# Sequence changes in a nanobody modelled against a bacterial four-helix bundle protein

The target was a bacterial four-helix bundle protein: MANIEIMKQIIRSSGSVGANYIEANEALSKKDFAMRVKICRKEAKESRYWLKLIEVMGEDTEKRRQSLINEATELMKIFGSIVEKVK

The starting nanobody, numbered sequentially along its chain, was: QVQLQESGGGLVQPGGSLRLSCAASGSTSSIYIMGWYRQVPGKERELVATISRRGITVFADSARGRFTISRGNAKNTVYLQMNNLKPEDTAVYYCWSLSSSPGNPVTWGQGTQVTVSS

Backbone model:
Amino acid sequence: MANIEIMKQIIRSSGSVGANYIEANEALSKKDFAMRVKICRKEAKESRYWLKLIEVMGEDTEKRRQSLINEATELMKIFGSIVEKVK
Amino acid sequence: QVQLQESGGGLVQPGGSLRLSCAASGSTSSIYIMGWYRQVPGKERELVATISRRGITVFADSARGRFTISRGNAKNTVYLQMNNLKPEDTAVYYCWSLSSSPGNPVTWGQGTQVTVSS
Repeated sequence: MANIEIMKQIIRSSGSVGANYIEANEALSKKDFAMRVKICRKEAKESRYWLKLIEVMGEDTEKRRQSLINEATELMKIFGSIVEKVK
Repeated sequence: QVQLQESGGGLVQPGGSLRLSCAASGSTSSIYIMGWYRQVPGKERELVATISRRGITVFADSARGRFTISRGNAKNTVYLQMNNLKPEDTAVYYCWSLSSSPGNPVTWGQGTQVTVSS
């Protein structure tokens, strides 16, 4: 029940990262590129939040959840660095 | 699955130049942003430069004006031209790529050592 709603949020936010990443790579200006990367960072941060809340069962699934949290954290750092330097 | 191979590192005197190369192989059709990070032992990796599919570049303050980044004609190779190198540029330089593919969107190379010392 709560897990189903959390999973829907993870799918939405991770999909938004992907869509905005594609748009960033088609950007013709630094301004548009930065705008899209800022959204990517926001949605990666949101995905991490929902991943921290989801309850999973079994050691393998817990390892996968933690791996996805680490990946979202890495994306936040990379997008953050890009945003900081594009200013 | 993407693999990254760096080359071009080495020992150089202060004021010298090096050109780093990063070749991407494997499932490369979805890689759009590539770039370079560097790591001094005991410190976190820091951004050096990135380049987007359309050629938008971003540089760390320490690199701006001294380094340039470009893509090869095949788009799967990225070059970092480093000029006027300083001892503080000594680090392991890592190529990285960001893919739109599900799963592991970030890939890191093995690193290439750059040492600036007289």

All structures and binding changes described here were predicted by a computational model, and none was measured.

1. With Ile33Leu + Ser100Leu, predicted affinity rose. In CDR1, Leu33 kept the isoleucine's contacts with target Tyr21, Asn25 and Phe33, including the backbone hydrogen bond to Tyr21. In CDR3, Ser100 had met only target Tyr21, whereas leucine also reached Ile22. The added nonpolar contact may explain the gain, although neither change was tried alone. Both were carried forward.

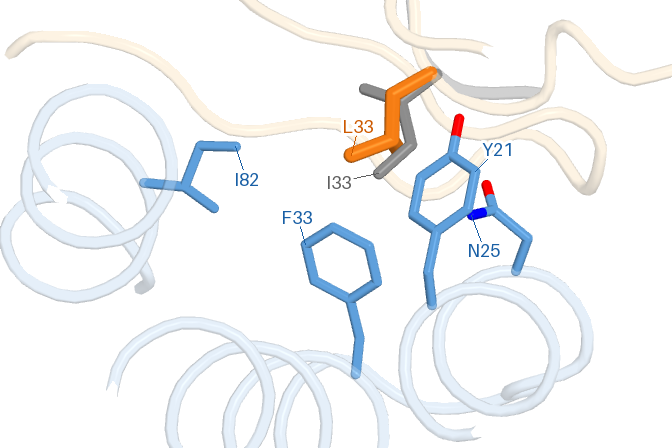
Ile33Leu beside target Tyr21, Asn25 and Phe33, with the old side chain in gray, the new one in orange and target residues in blue. Each close-up shows one of several predicted models, with close polar atoms joined by dashes; the description keeps to bonds found in a majority of the models.

2. Pro102Ser + Val106Asn was predicted to be severely damaging. In CDR3, Pro102 had made no stable contact with the target, while Val106 had rested against target Glu74, Leu75 and Ile78. The variant could not be placed reliably, so no new contacts were available to explain the loss. The design from step 1 was kept.

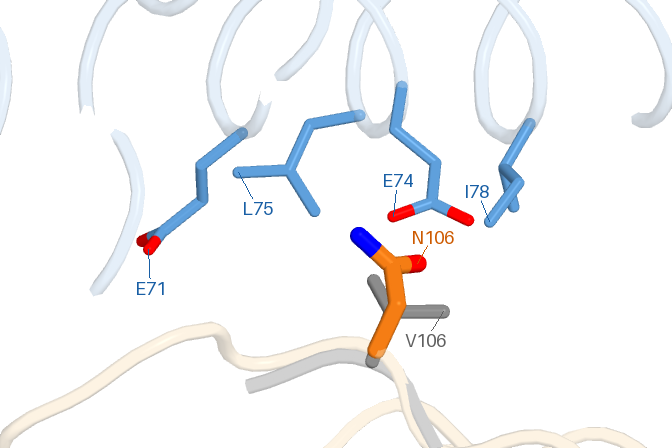
Val106Asn near target Glu74, Leu75 and Ile78, with the variant superimposed on the earlier pose.

3. Tyr32Val + Arg54Ala was predicted to diminish binding greatly. Tyr32 in CDR1 had lain against target Tyr21, Ile22 and Asn25, and Arg54 in CDR2 had formed a salt bridge with target Glu26. Alanine cannot supply that charge pairing, which is one possible cause, but no dependable model of the complex emerged. Neither change was retained.

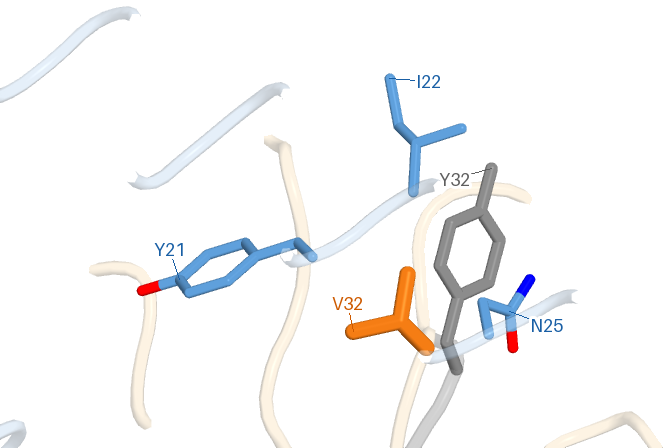
Tyr32Val beside target Tyr21, Ile22 and Asn25.

4. After Leu33Arg + Thr57Leu + Gly103His, predicted affinity fell steeply. Thr57 in CDR2 had hydrogen-bonded through its backbone to target Lys30, and Gly103 in CDR3 had only grazed target Glu71. Arginine at position 33 would bring a charge between the rings of target Tyr21 and Phe33, a site that probably suits leucine better. The binding geometry was too uncertain to confirm this, and the variant was discarded.

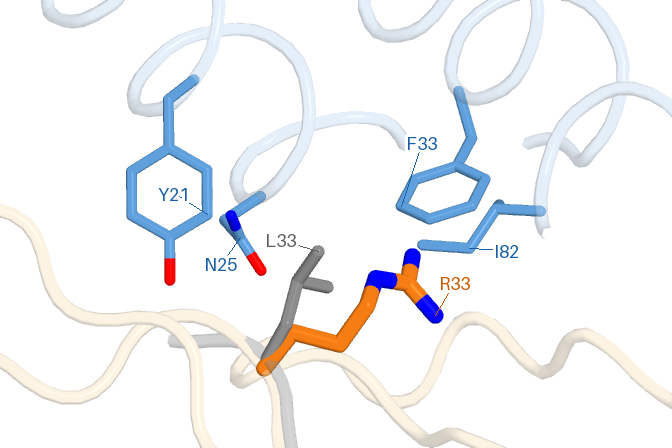
Leu33Arg near target Tyr21, Asn25 and Phe33, with the variant superimposed on the earlier pose.

5. Ile31Ala + Tyr32Asn + Val106Asn was predicted to boost binding. CDR1 position 31 remained marginal to the interface, and Asn32 touched target Tyr21 and Asn25 more lightly than tyrosine had. Binder Leu33 gained a backbone hydrogen bond to Asn25, suggesting that smaller neighbours let the loop settle differently, although Leu100 lost target Ile22.

Asn106 exchanged valine's nonpolar contacts for a hydrogen bond to target Glu74, while binder Trp108 lost its own bond to that residue. Asparagine here was therefore not damaging in every context, despite step 2. This variant became the best design so far.

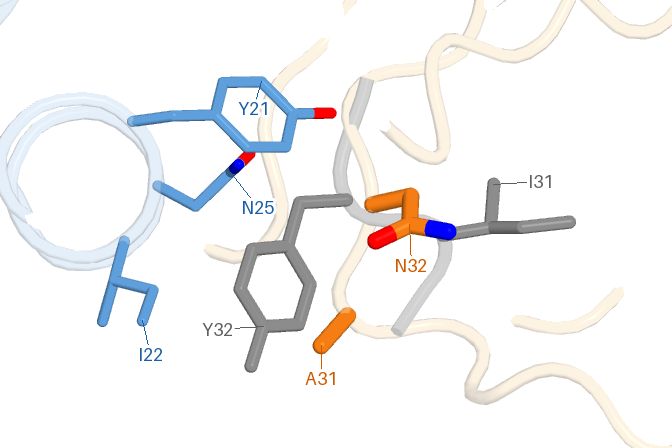
Tyr32Asn and Ile31Ala beside target Tyr21, Ile22 and Asn25.

6. Ser52Asp + Gly103Asp was predicted to be highly damaging. Ser52 in CDR2 had sat against target Phe33, whereas aspartate hydrogen-bonded to target Tyr21 in a shifted pose. Binder Leu33 lost Phe33 and its backbone bonds to Tyr21 and Asn25. Asp103 lost glycine's backbone bond to target Glu71. Carboxylates may be poorly suited beside an aromatic ring and another acid, respectively. The step 5 design stood.

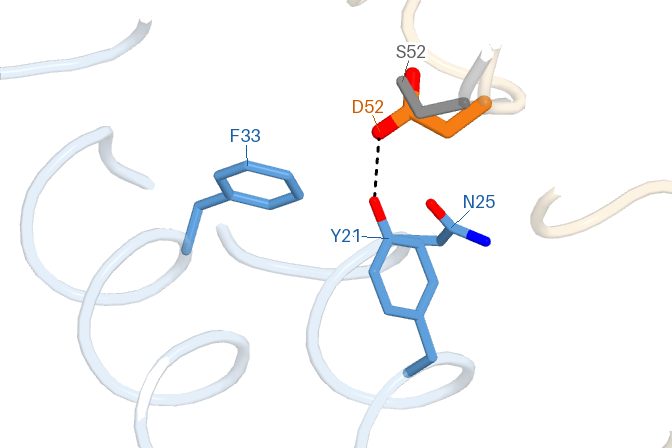
Ser52Asp near target Tyr21, Asn25 and Phe33, with the previous binder superimposed on the new pose.

7. Arg53His + Asn106Arg lowered predicted affinity sharply. In CDR2, His53 still touched target Asn25 but lacked arginine's salt bridge to Glu26. Arg106 replaced the hydrogen bond to target Glu74 with salt bridges to Glu71 and Glu74. However, the nanobody moved, and its Leu33 again lost its backbone bonds and its contact with target Phe33. The new charge pairs apparently could not compensate, and the pair was rejected.

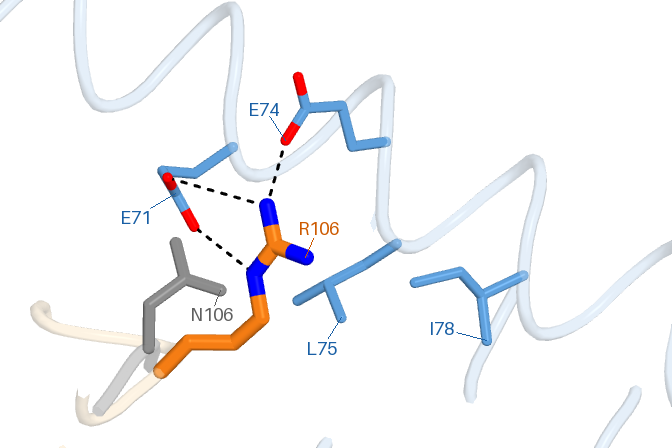
Asn106Arg near target Glu71, Glu74 and Leu75, with the previous binder superimposed on the new pose.

8. For Ile56Lys + Leu98Thr, the model predicted a large fall in affinity. Ile56 in CDR2 had covered target Ser29, Lys30 and Phe33. Lysine instead bonded to the backbone of target Leu28, leaving Lys30 and Phe33, and binder Thr57 lost its bond to Lys30. In CDR3, Thr98 held target Tyr21 but no longer reached Ile78 and Phe79 as leucine had. Both changes gave up hydrophobic contact, a plausible cause, and neither was kept.

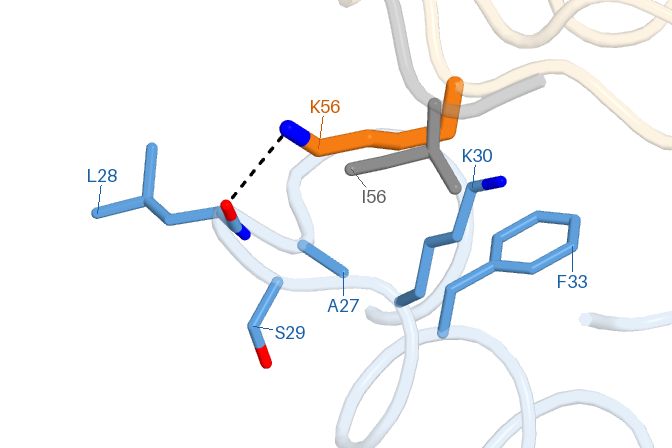
Ile56Lys beside target Leu28, Ser29, Lys30 and Phe33.

9. Thr50Trp + Phe59Leu, both in CDR2, was predicted to diminish binding substantially. Thr50 had lacked a persistent contact in the best design so far, while tryptophan reached target Ser81, Ile82 and Lys85. Leu59 lost phenylalanine's faint contact with Lys85. Binder framework residue Leu47 was separated from Ser81 and Ile82, so the bulky indole may have displaced existing contacts as it made its own. The variant was set aside.

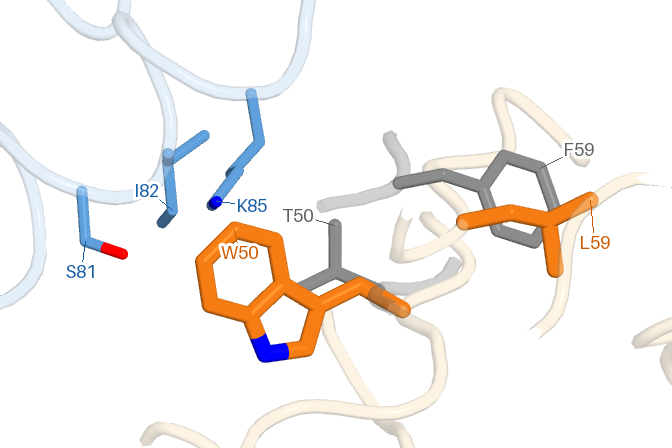
Thr50Trp and Phe59Leu beside target Ser81, Ile82 and Lys85.

10. Predicted affinity fell markedly with Phe59Trp + Leu98Trp. Trp59, like phenylalanine, only brushed target Lys85. Trp98 retained target Tyr21 and Phe79 and added Val17 and Leu75, but lost Ile78. In the binder framework, Leu47 lost target Ile82, and Ala60 and Arg64 lost Lys85. The larger rings may have disturbed the fit against the target's C-terminal helix. The step 5 design remained in place.

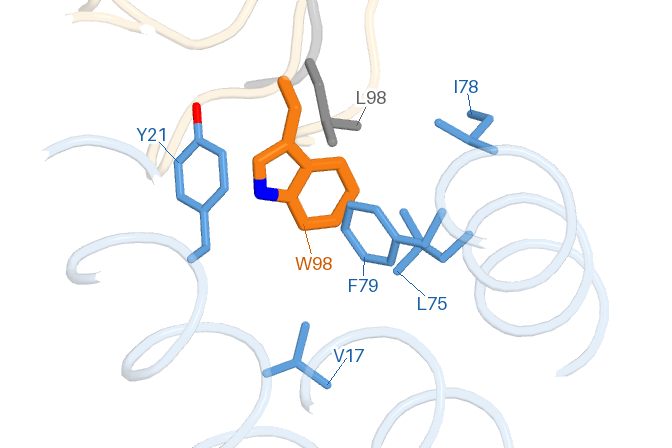
Leu98Trp among target Val17, Tyr21, Leu75, Ile78 and Phe79.

11. Ala31Gln + Leu33Ser + Ser52Val was predicted to be strongly damaging. Ala31 had only skimmed target Asn25, but Leu33 and Ser52 had both contacted target Phe33. Serine is probably too short and polar to fill leucine's place between Tyr21 and Phe33. With no trustworthy pose for the variant, this remained an inference, and all three changes were dropped.

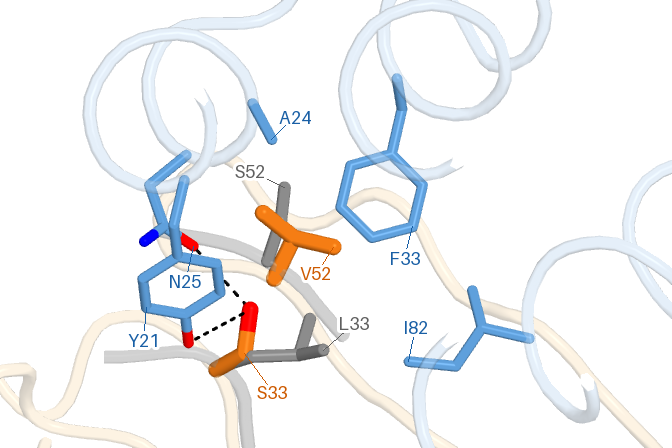
Leu33Ser and Ser52Val beside target Tyr21, Asn25 and Phe33.

12. Ala31Tyr + Ile56Arg brought a large drop in predicted affinity. Tyr31 engaged far more than alanine had, making backbone hydrogen bonds to target Tyr21 and Asn25 and touching Ile22 and Glu26. Arg56 kept isoleucine's partners and bonded to the backbone of target Leu28. Yet binder Ser52 lost target Phe33 and, as in step 8, Thr57 lost target Lys30. A long cation near that lysine may unsettle CDR2, though the contacts did not fully account for the loss. The pair was not adopted.

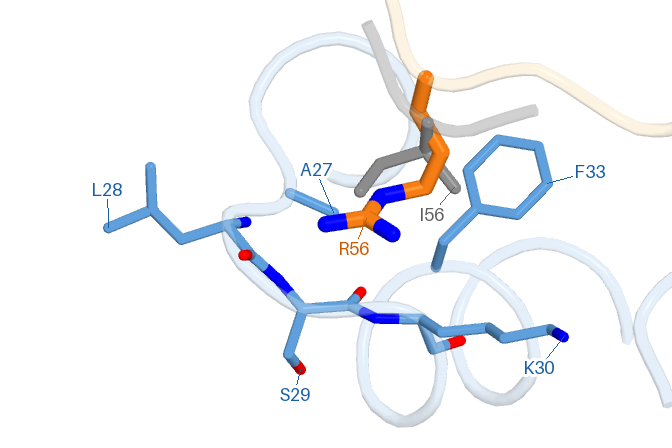
Ile56Arg beside target Leu28, Ser29, Lys30 and Phe33.

13. Ser101Phe + Pro102Gly, in CDR3, was predicted to be advantageous. Both original residues had made only glancing contact with target Glu71, and Gly102 did the same. Phe101 lay against target Gly18 and formed a backbone hydrogen bond to Glu71, while binder Gly103 lost its own. A helical glycine leaves room for a ring to approach closely, and the flexible Gly102 may have helped the loop adjust. Binder Arg53 also gained a backbone bond to target Asn25. This became the best design so far.

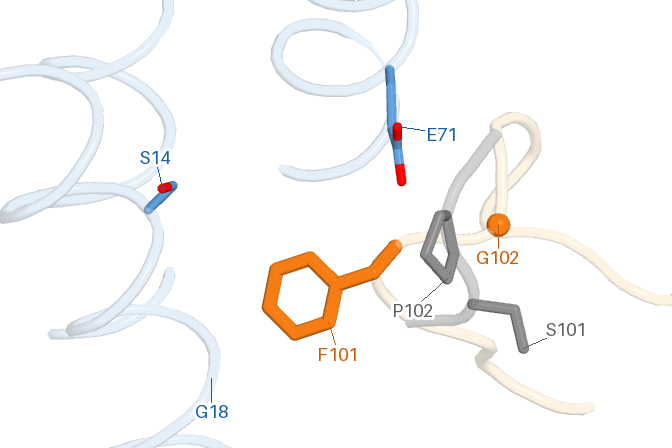
Ser101Phe and Pro102Gly near target Ser14, Gly18 and Glu71.

14. Arg53Trp + Leu98Glu + Phe101Tyr was predicted to diminish binding severely. Tryptophan could not reproduce the salt bridge to target Glu26, and glutamate would place a charge where leucine had met target Tyr21, Ile78 and Phe79. Tyrosine added a hydroxyl to the ring by target Gly18. The model found no convincing arrangement, leaving the individual effects unresolved, and the step 13 design was retained.

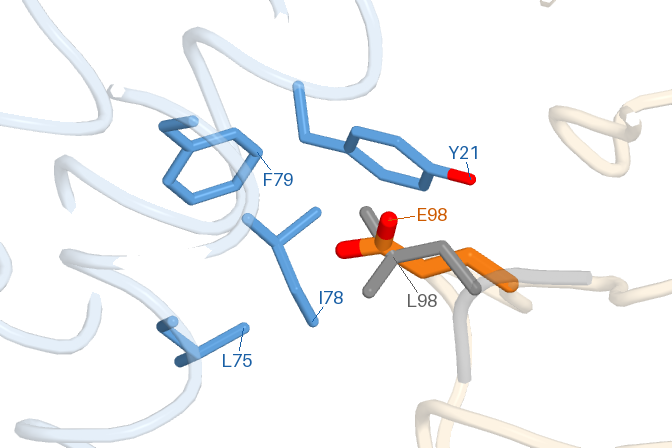
Leu98Glu near target Tyr21, Ile78 and Phe79, with the variant superimposed on the earlier pose.

15. With Leu33Asp + Gly103Arg + Pro105Leu, predicted affinity fell heavily. Asp33 hydrogen-bonded to target Tyr21 but lost Phe33 and the backbone bond to Asn25. Arg103, like glycine, scarcely reached target Glu71. Pro105 in CDR3 had nestled against target Glu71, Glu74, Leu75 and Ile78, whereas leucine made only a backbone bond to Glu71. Lost nonpolar contact at positions 33 and 105 was a likely contributor. The changes were discarded.

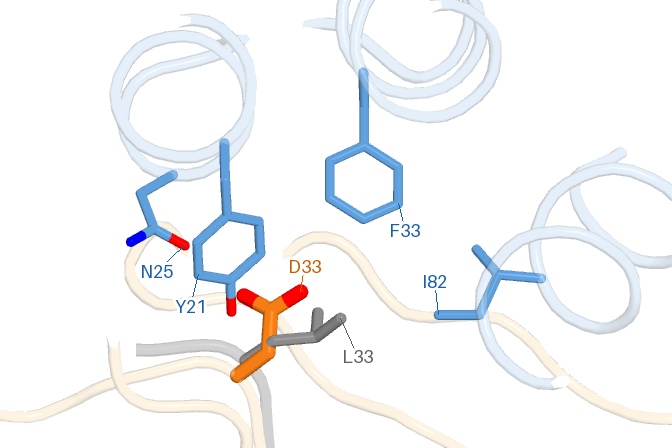
Leu33Asp beside target Tyr21, Asn25 and Phe33.

16. Ser52Asp + Arg53Asn was predicted to be very damaging. Asp52 again left target Phe33 for Tyr21, while Asn53 lost the salt bridge to target Glu26 and only grazed Asn25. The pose shifted, and binder Leu33 lost the same contacts as in step 6. That recurrence implicated the aspartate, although it was never tested alone. The variant was not kept.

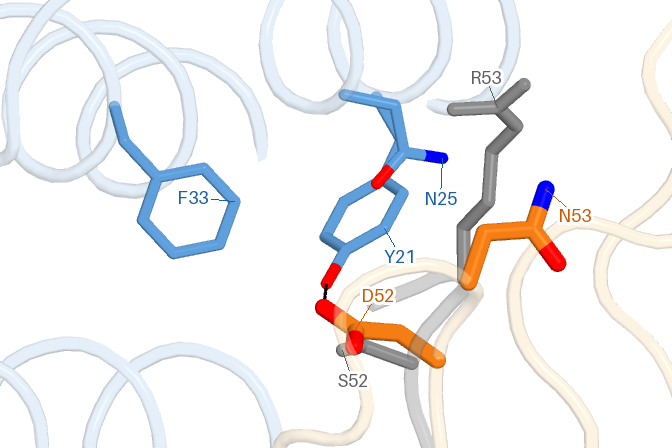
Ser52Asp and Arg53Asn near target Tyr21, Asn25 and Phe33, with the previous binder superimposed on the new pose.

The best design overall was that of step 13, carrying Ile31Ala + Tyr32Asn + Ile33Leu + Ser100Leu + Ser101Phe + Pro102Gly + Val106Asn. Its interface was modelled with confidence, and its predicted affinity was far above that of the starting design.

Its sequence was: QVQLQESGGGLVQPGGSLRLSCAASGSTSSANLMGWYRQVPGKERELVATISRRGITVFADSARGRFTISRGNAKNTVYLQMNNLKPEDTAVYYCWSLSLFGGNPNTWGQGTQVTVSS

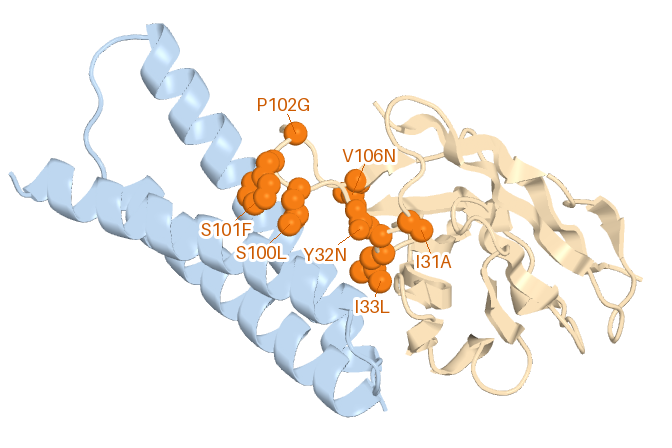
The final complex, with the target in pale blue, the binder in pale orange and side chains that differ from the start as orange spheres.

Because changes were always combined, preferences at single positions remained inferences. The predictions favored medium-sized hydrophobic side chains at the core: binder Leu33 against target Tyr21 and Phe33, Leu98 against Tyr21, Ile78 and Phe79, and Ile56 against Lys30 and Phe33, with a small serine at 52. In CDR3 they also favored Leu100 by target Val17, Tyr21 and Leu75, Phe101 over Gly18 with glycine following it, and Pro105 against Leu75 and Ile78.

Around this core, the favored design kept binder Arg53 and Arg54 paired with target Glu26, a neutral Asn106 bonded to Glu74, and compact residues at 31 and 32. Binder Leu47, Val58 and Arg64 held the target's C-terminal end. The predictions disfavored variants with charge at binder positions 33, 52, 56, 98 or 106, tryptophan at 50 or 98, or replacements for Arg53, Phe59 or Gly103. New contacts brought no predicted benefit in variants that lost the backbone hydrogen bonds from binder Leu33 to target Tyr21 and Asn25, or from Thr57 to target Lys30.